# Designing a minibinder against SecB

The target is the preprotein translocase subunit SecB from Micrococcales.

Target sequence: MLPVVELTEIKVYEITGRRIDDPDAAVEPEQSLDVQARGSENWFETRVKLSVDTSEAQLLADVGAVFTFSEPLKVPQVAAGEFVEKVGVMAVYPFLREHIFTTAGRLGVAPPVLGLLRAGTFTIASDQQDSDR

Starting binder: GVKTKTYKVGDGTAILYVERLSENRVRISALYIDKDSKGKLKERPSSPWYVDENSDDDLLFIFIFLNSNGDLVKLTVTWKEIKKLL

In silico complex, binder last:
Amino acid sequence: MLPVVELTEIKVYEITGRRIDDPDAAVEPEQSLDVQARGSENWFETRVKLSVDTSEAQLLADVGAVFTFSEPLKVPQVAAGEFVEKVGVMAVYPFLREHIFTTAGRLGVAPPVLGLLRAGTFTIASDQQDSDR
Amino acid sequence: GVKTKTYKVGDGTAILYVERLSENRVRISALYIDKDSKGKLKERPSSPWYVDENSDDDLLFIFIFLNSNGDLVKLTVTWKEIKKLL
Repeated sequence: MLPVVELTEIKVYEITGRRIDDPDAAVEPEQSLDVQARGSENWFETRVKLSVDTSEAQLLADVGAVFTFSEPLKVPQVAAGEFVEKVGVMAVYPFLREHIFTTAGRLGVAPPVLGLLRAGTFTIASDQQDSDR
Repeated sequence: GVKTKTYKVGDGTAILYVERLSENRVRISALYIDKDSKGKLKERPSSPWYVDENSDDDLLFIFIFLNSNGDLVKLTVTWKEIKKLL
């Protein structure tokens, strides 16, 4: 019988937006993604920070999703990574998108197209010390 | 002071930073460094975690970065391993 995993909290660590007023501030459009996780046998948090730089604005959302388990689990490191890939990031992403969209609207700038997660499968390709794939 | 440990991750390098801030509070973060297609070094810092020194030894931390090739790479450490740097 598998334990129940429930999403019990959404934590907003940071939401920021800054309008770019200087038309000569040349900024290559850039999106960056910072994905982290932490957890123990009875809880797990996936945290994603999305930073979006455009010619019009700098936008950032940093959000964590906390999952709790109905009974303690000992999750090997490989399974924890898979949980982040398959479950955790997907749970956080709608909140990131909403925050970025809303912040852009508050600044009066066009909302950016969030292509990083749409461009490919969120699949970890390399690990420390032992991974070259 | 800040203690570090370096890991080879894919074609790049991850650096773990560990800093004792006070009696039971430790700050950890990571930095991933690789080269883009033009050979330019790119640095990708993580946000920090603030951790109680009395956390369980098996408390797990995962840092995931999007590298210059568009691939995801990860660094995984336990609190037990981090405590060895303190």

All structures and effects on binding described here come from computer prediction, not from laboratory measurement.

## The central binder strand and its neighbors

Problem: Trial 1 makes I62→M in a central binder strand. How does it compare with its parent, the best design so far?

Solution: Predicted affinity is essentially unchanged, so the parent stays. Both residues hydrogen-bond backbone to backbone with the target's A37 and rest against A37 and A80. The longer methionine also reaches G81, to no evident benefit.

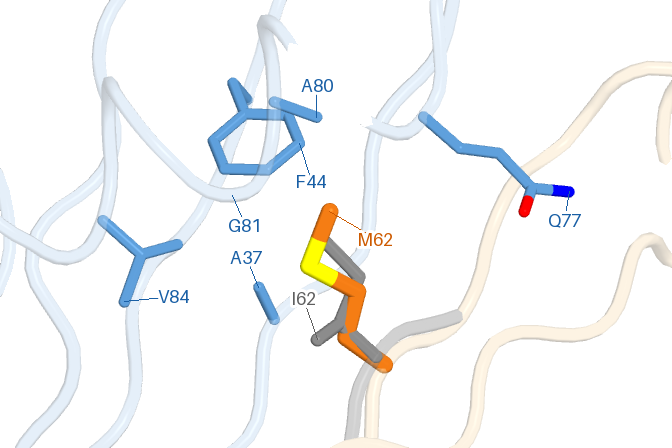
I62→M near target A37, A80 and G81, with the old side chain gray, the new one orange and target residues blue. In every panel, a dashed line is a polar contact in that particular model; a bond that most other predictions lack is treated as absent in the text.

Problem: What does T76→Q, in the next binder strand, do in trial 2?

Solution: The design ranks level with the parent and is set aside. Threonine leans on the target's Q77, whereas glutamine hydrogen-bonds to that residue's backbone, apparently an even trade. A backbone hydrogen bond to target Q128 persists.

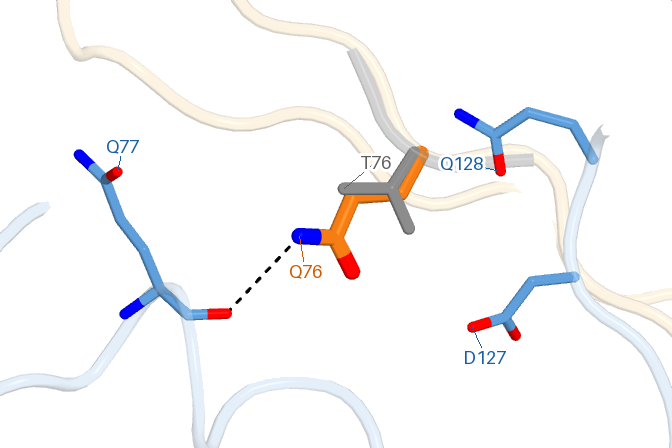
T76→Q with target Q77, D127 and Q128.

Problem: Trial 3 makes L59→M in the loop before the central strand. What follows?

Solution: There is no clear predicted gain or loss, and leucine stays. Methionine gives up contact with the target's G39 but still lies against W43, whose ring seems to accept either hydrophobic partner.

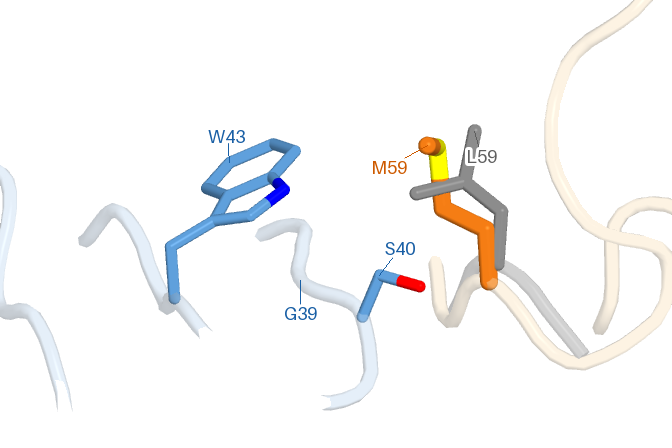
L59→M with target G39, S40 and W43.

Problem: How does I64→V, further along the central strand, fare in trial 4?

Solution: The edit is computed to be neutral and is not kept. Valine, one carbon smaller, loses touch with the target's V84 but retains the backbone bond to V35 and the nonpolar contacts with V35 and I124.

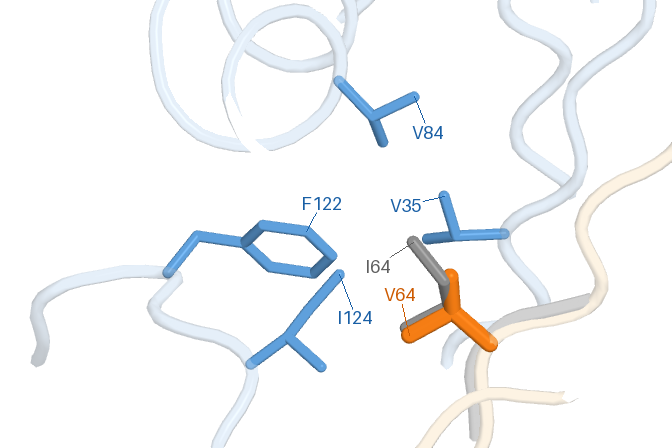
I64→V with target V35, V84, F122 and I124.

Problem: Trial 5 combines the strand edits Y50→K and K74→I with the loop edit L59→P. What is the result?

Solution: Predicted affinity falls sharply, and the parent stands. Position 50 loses only a faint contact with the target's R38, but proline at 59 no longer covers target W43. Isoleucine at 74 cannot form lysine's salt bridge to target D127, and the backbone bonds to S126 and Q128 also go. The binder's L60, I62 and I64 each lose a contact too. The damage cannot be assigned to one edit.

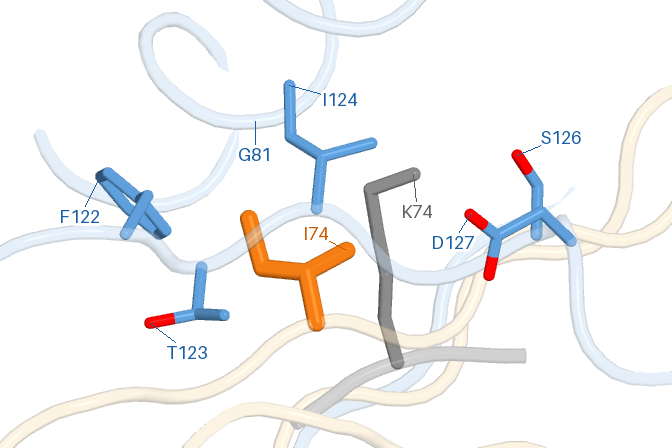
K74→I with target I124, S126, D127 and nearby residues.

## Around the target's C-terminal stretch

Problem: Trial 6 makes L72→N, in the same binder strand as K74. How does it rank?

Solution: It ranks better and becomes the parent. Leucine lies against the target's F122, T123 and I124 and pairs its backbone with A125 and S126. Asparagine keeps the F122 contact and the A125 pairing, and adds a hydrogen bond to the backbone of T123. A small amide suits exposed backbone, which may explain the predicted gain. The target's tail also shifts: binder K8 pairs with D130 instead of Q129, and binder T6 pairs with D132.

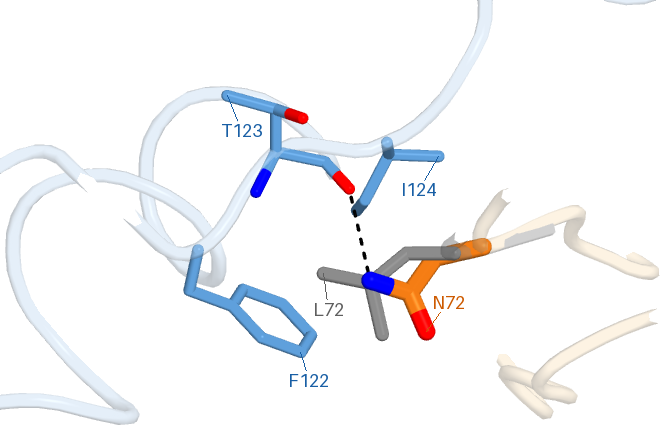
L72→N with target F122, T123 and I124.

Problem: What comes of F61→V, in the central strand, in trial 7?

Solution: The edit is computed to be unfavorable, so phenylalanine stays. Its ring lies against the target's R38, while valine only grazes A37 and R38. Arginine's long chain and flat, charged tip suit an aromatic neighbor, so losing the ring is a plausible cause. The binder's pairings with target D130 and D132 also disappear.

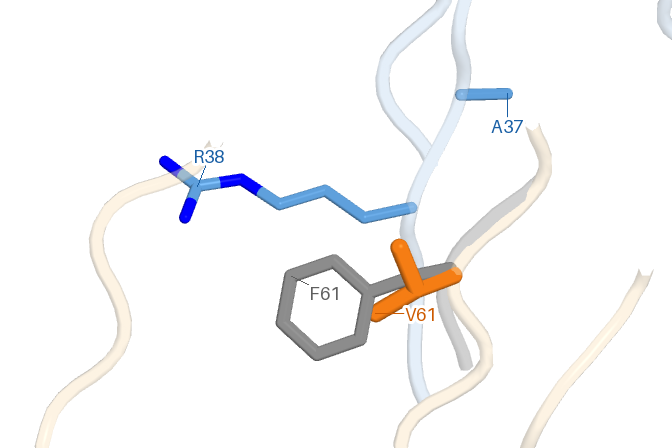
F61→V with target A37 and R38.

Problem: Trial 8 makes the strand edit L75→Y. How does it compare?

Solution: Predicted affinity holds steady, and the parent is retained. Tyrosine settles against the target's Q129, which leucine hardly reaches, while binder T6 lets go of target D132. The two changes may cancel, or neither may matter much.

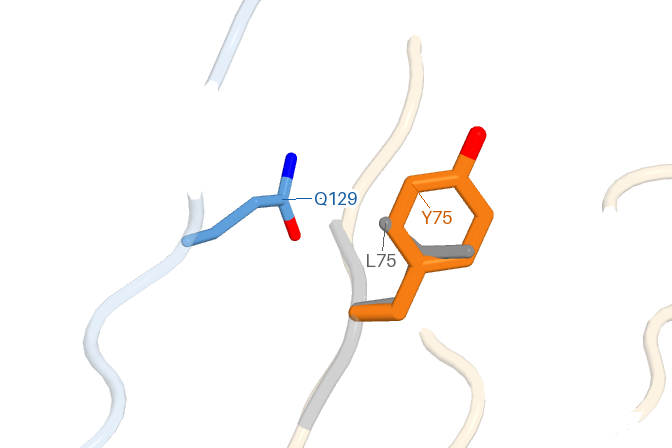
L75→Y beside target Q129.

Problem: Trial 9 joins the loop edit D58→L to the strand edits V73→A and L75→V. What happens?

Solution: The result is a large predicted loss, and the edits are dropped. The variant cannot be placed reliably on the target, so its contacts are unknown. In the parent, D58 sits near the like-charged target E41, and V73 and L75 only brush target D127 and Q129. These slim contacts do not explain the outcome.

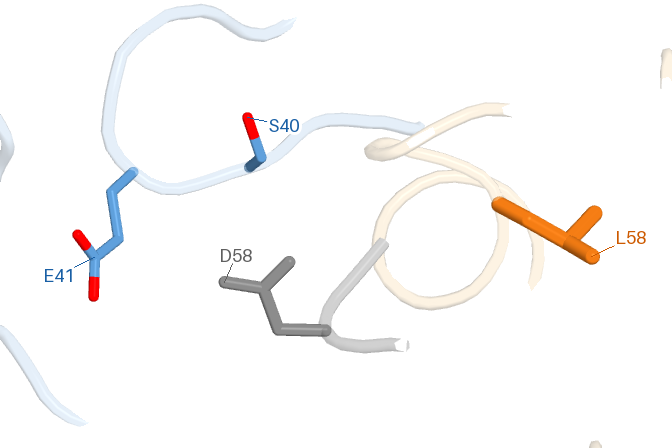
D58→L near target S40 and E41, with the variant laid onto the parent's pose.

Problem: What does the strand edit L75→M do in trial 10?

Solution: It ranks alongside the parent and is not adopted. Methionine trades leucine's faint touch on target Q129 for no lasting contact. Binder T6 again releases target D132, while binder I64 and D71 pick up target V84 and A125. Position 75 appears to contribute little directly.

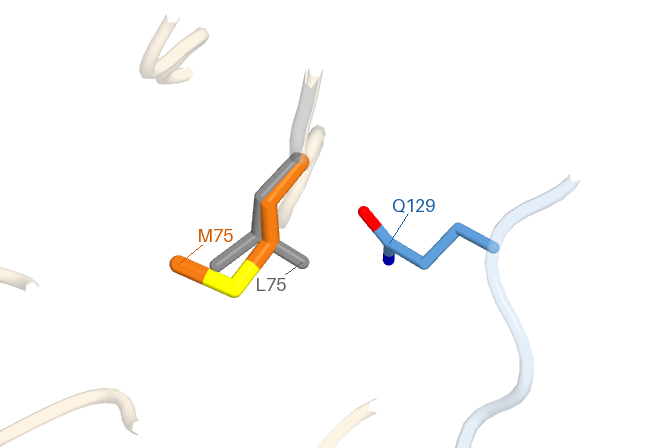
L75→M beside target Q129.

## The loops and strands facing the target's sheet

Problem: Trial 11 combines the loop edits S46→T and D58→F with I64→M in the central strand. How does it fare?

Solution: Predicted affinity is about the same, and the parent remains. The binder adopts a different pose, however. Threonine at 46 firms up a weak contact with target D34, and position 58 leaves target E41 to set its new ring against Q36 and R38. Position 64 pairs with target L33 instead of V35. With the whole interface moved, the trial says little about any single edit.

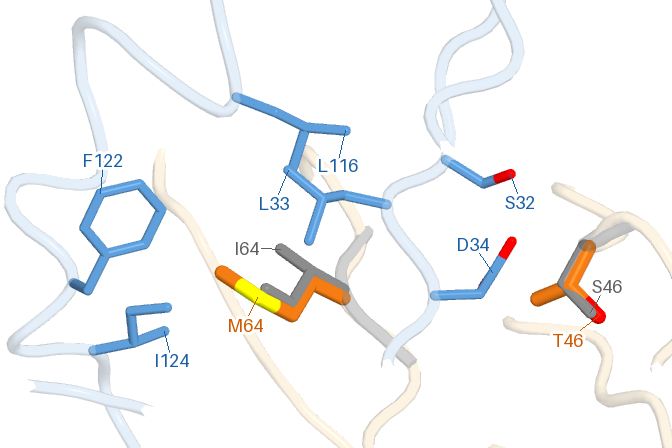
I64→M and S46→T near target L33, D34 and F122, with the old binder laid onto the new pose.

Problem: Trial 12 makes S47→T in a loop, with W49→K and T76→Y in strands. What is the effect?

Solution: Predicted affinity is far lower, so none is kept. Threonine at 47 preserves most of serine's hydrogen bonds but loses the one to the target's K49. Tyrosine at 76 exchanges a backbone bond to target Q129 for contacts with Q77 and G81. The binder's W49 hydrogen-bonds to target Q36 and spreads over Q36, A37, R38, E45 and R47, whereas lysine touches only Q36. Replacing that broad ring with a positive charge near two arginines is the likeliest cause, though it is not tested alone.

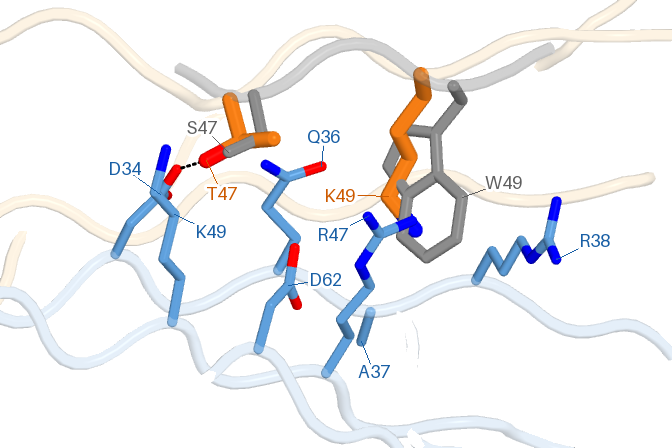
S47→T and W49→K with target D34, Q36, R38, R47 and K49.

Problem: Trial 13 brings together D11→N in a loop with L60→F and I64→V in the central strand. How does it rank?

Solution: Predicted affinity rises, and all three edits pass into the new parent. Leucine at 60 rests only on the target's Q77. Phenylalanine keeps the backbone bond to G39 and touches R38, G39, S40, F44, P76, Q77 and A80, filling the space between sheet and helix. Position 11 makes no lasting contact before or after, and valine at 64 loses target F122. Since I64→V alone is neutral in trial 4, the ring is the probable source of the predicted gain, although no variant isolates it.

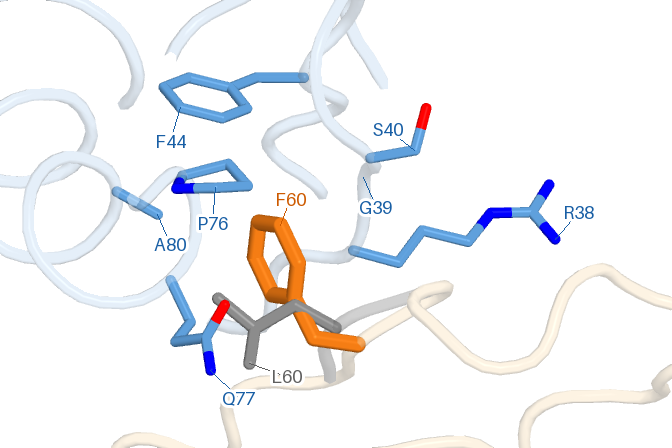
L60→F with target G39, F44, P76, Q77, A80 and nearby residues.

## The binder's N-terminal region and central contacts

Problem: What does G10→L, in a loop near the binder's N-terminus, do in trial 14?

Solution: The ranking hardly moves, and glycine stays. Glycine skims the target's D127 and Q128, while leucine forms a backbone bond with Q128. An extra bond to this apparently mobile tail seems to count for little.

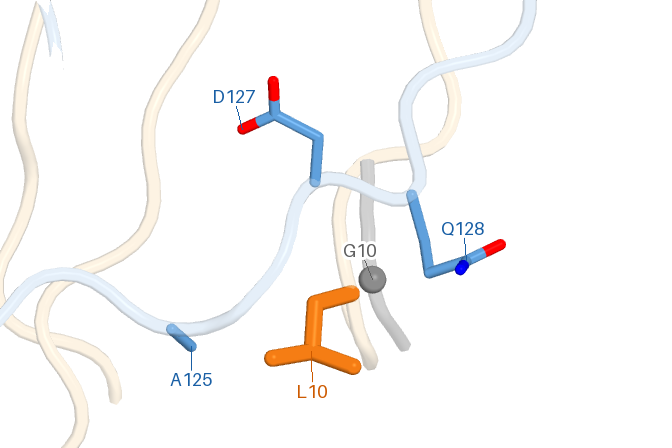
G10→L with target A125, D127 and Q128.

Problem: Trial 15 combines the strand edits I62→M, F63→E and N72→V. What follows?

Solution: The design ranks worse and is discarded. Methionine at 62, neutral alone in trial 1, adds contacts with target G81 and V84. Glutamate at 63 still lies against target Q36 and hydrogen-bonds to it, but brings a negative charge toward target D34, which loses its bonds to binder S47. Valine at 72 keeps only target I124, giving up F122 and the bonds to T123 and A125. Either of the latter two edits could account for the predicted loss.

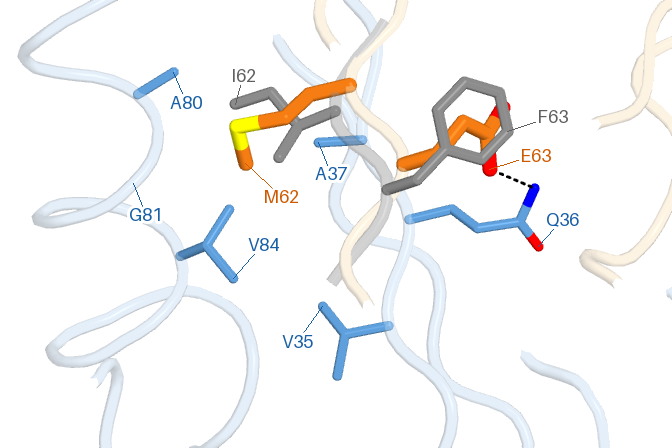
I62→M and F63→E with target Q36, A37, A80, G81 and V84.

Problem: How does K8→H, in the binder's first strand, fare in trial 16?

Solution: It makes no appreciable difference to predicted affinity, so lysine remains. Both residues pair with the target's D130 through the backbone, a bond that needs no particular side chain.

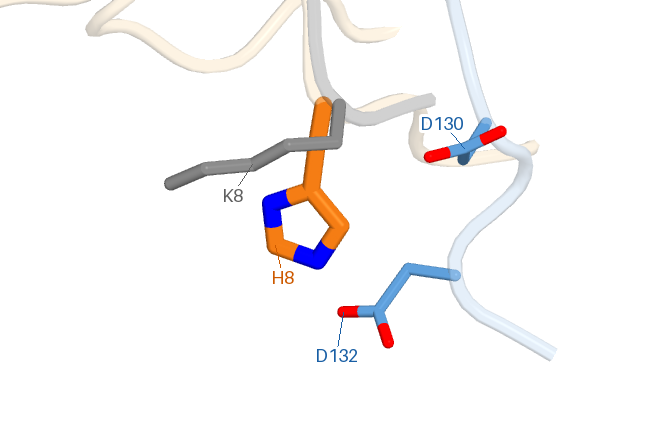
K8→H with target D130 and D132.

Problem: Trial 17 makes the strand edits F60→L, V64→I and N72→L. What is the result?

Solution: Predicted affinity drops steeply, and the parent is kept. The edits restore three starting residues. Leucine at 60 shrinks the ring's wide footprint to target Q77, and leucine at 72 loses the side-chain bond to target T123. The binder's pairings with target D130 and D132 vanish as well. Isoleucine at 64 regains target V84 and F122, evidently without compensating. This fits a joint contribution from F60 and N72.

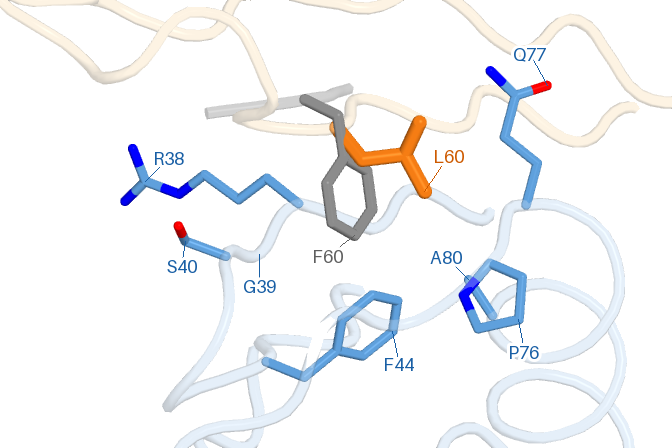
F60→L with target R38, F44, P76, Q77 and A80.

Problem: What comes of the loop edit L59→I in trial 18?

Solution: The design ranks about even with the parent and is not carried forward. Like methionine in trial 3, isoleucine leaves the target's G39 but holds W43. Binder D58 also moves away from the like-charged target E41, with no computed benefit.

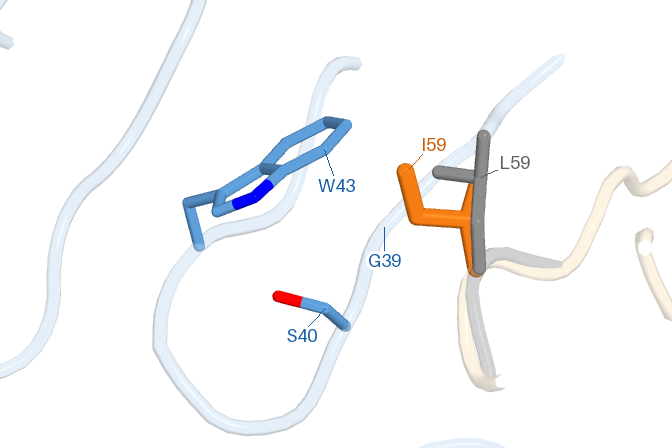
L59→I with target G39, S40 and W43.

Problem: Trial 19 makes the strand edits T4→S, F60→L and K74→S. How does it compare?

Solution: The combination is computed to be unfavorable, and the parent stays. Position 4 has no stable target contact in either form. Leucine at 60 again rests only on target Q77, and serine at 74 is too short to keep lysine's firm contact with target I124. The outcome is consistent with a preference for F60, though K74→S may share the responsibility.

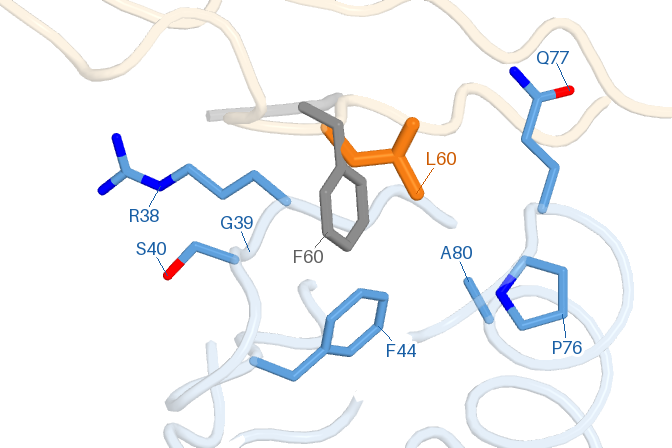
F60→L with target G39, S40, F44, Q77 and A80.

## The interface as a whole

The best design is that of trial 13, which carries D11→N, L60→F, I64→V and L72→N. It ranks better than the start, and its interface is predicted with confidence.

Final binder: GVKTKTYKVGNGTAILYVERLSENRVRISALYIDKDSKGKLKERPSSPWYVDENSDDDLFFIFVFLNSNGDNVKLTVTWKEIKKLL

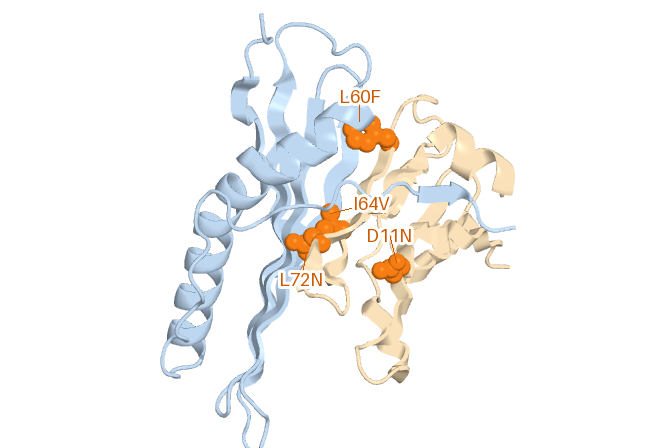
The whole final complex, with the target pale blue, the binder pale orange and the side chains that differ from the start as orange spheres.

The predictions favor a binder that extends the target's sheet, with positions 60, 62 and 64 pairing backbones with target G39, A37 and V35. They favor aromatic rings along this edge: F60 between the target's sheet and helix, F61 against R38, and W49 across Q36, R38, E45 and R47. Only F61 is tested by a single edit. Binder S47 adds hydrogen bonds to target D34 and K49.

At the target's C-terminal stretch, the predictions favor a small amide at binder position 72, able to bond to the backbone of T123. Positions 59, 62 and 64 accept several medium-sized hydrophobic side chains, while 8, 10 and 75 tolerate the single edits tried.

The predictions argue against shrinking the ring at 61 and, less directly, against removing the rings at 49, 60 and 63, placing proline at 59 or replacing K74, since each of these appears only in combinations that rank worse.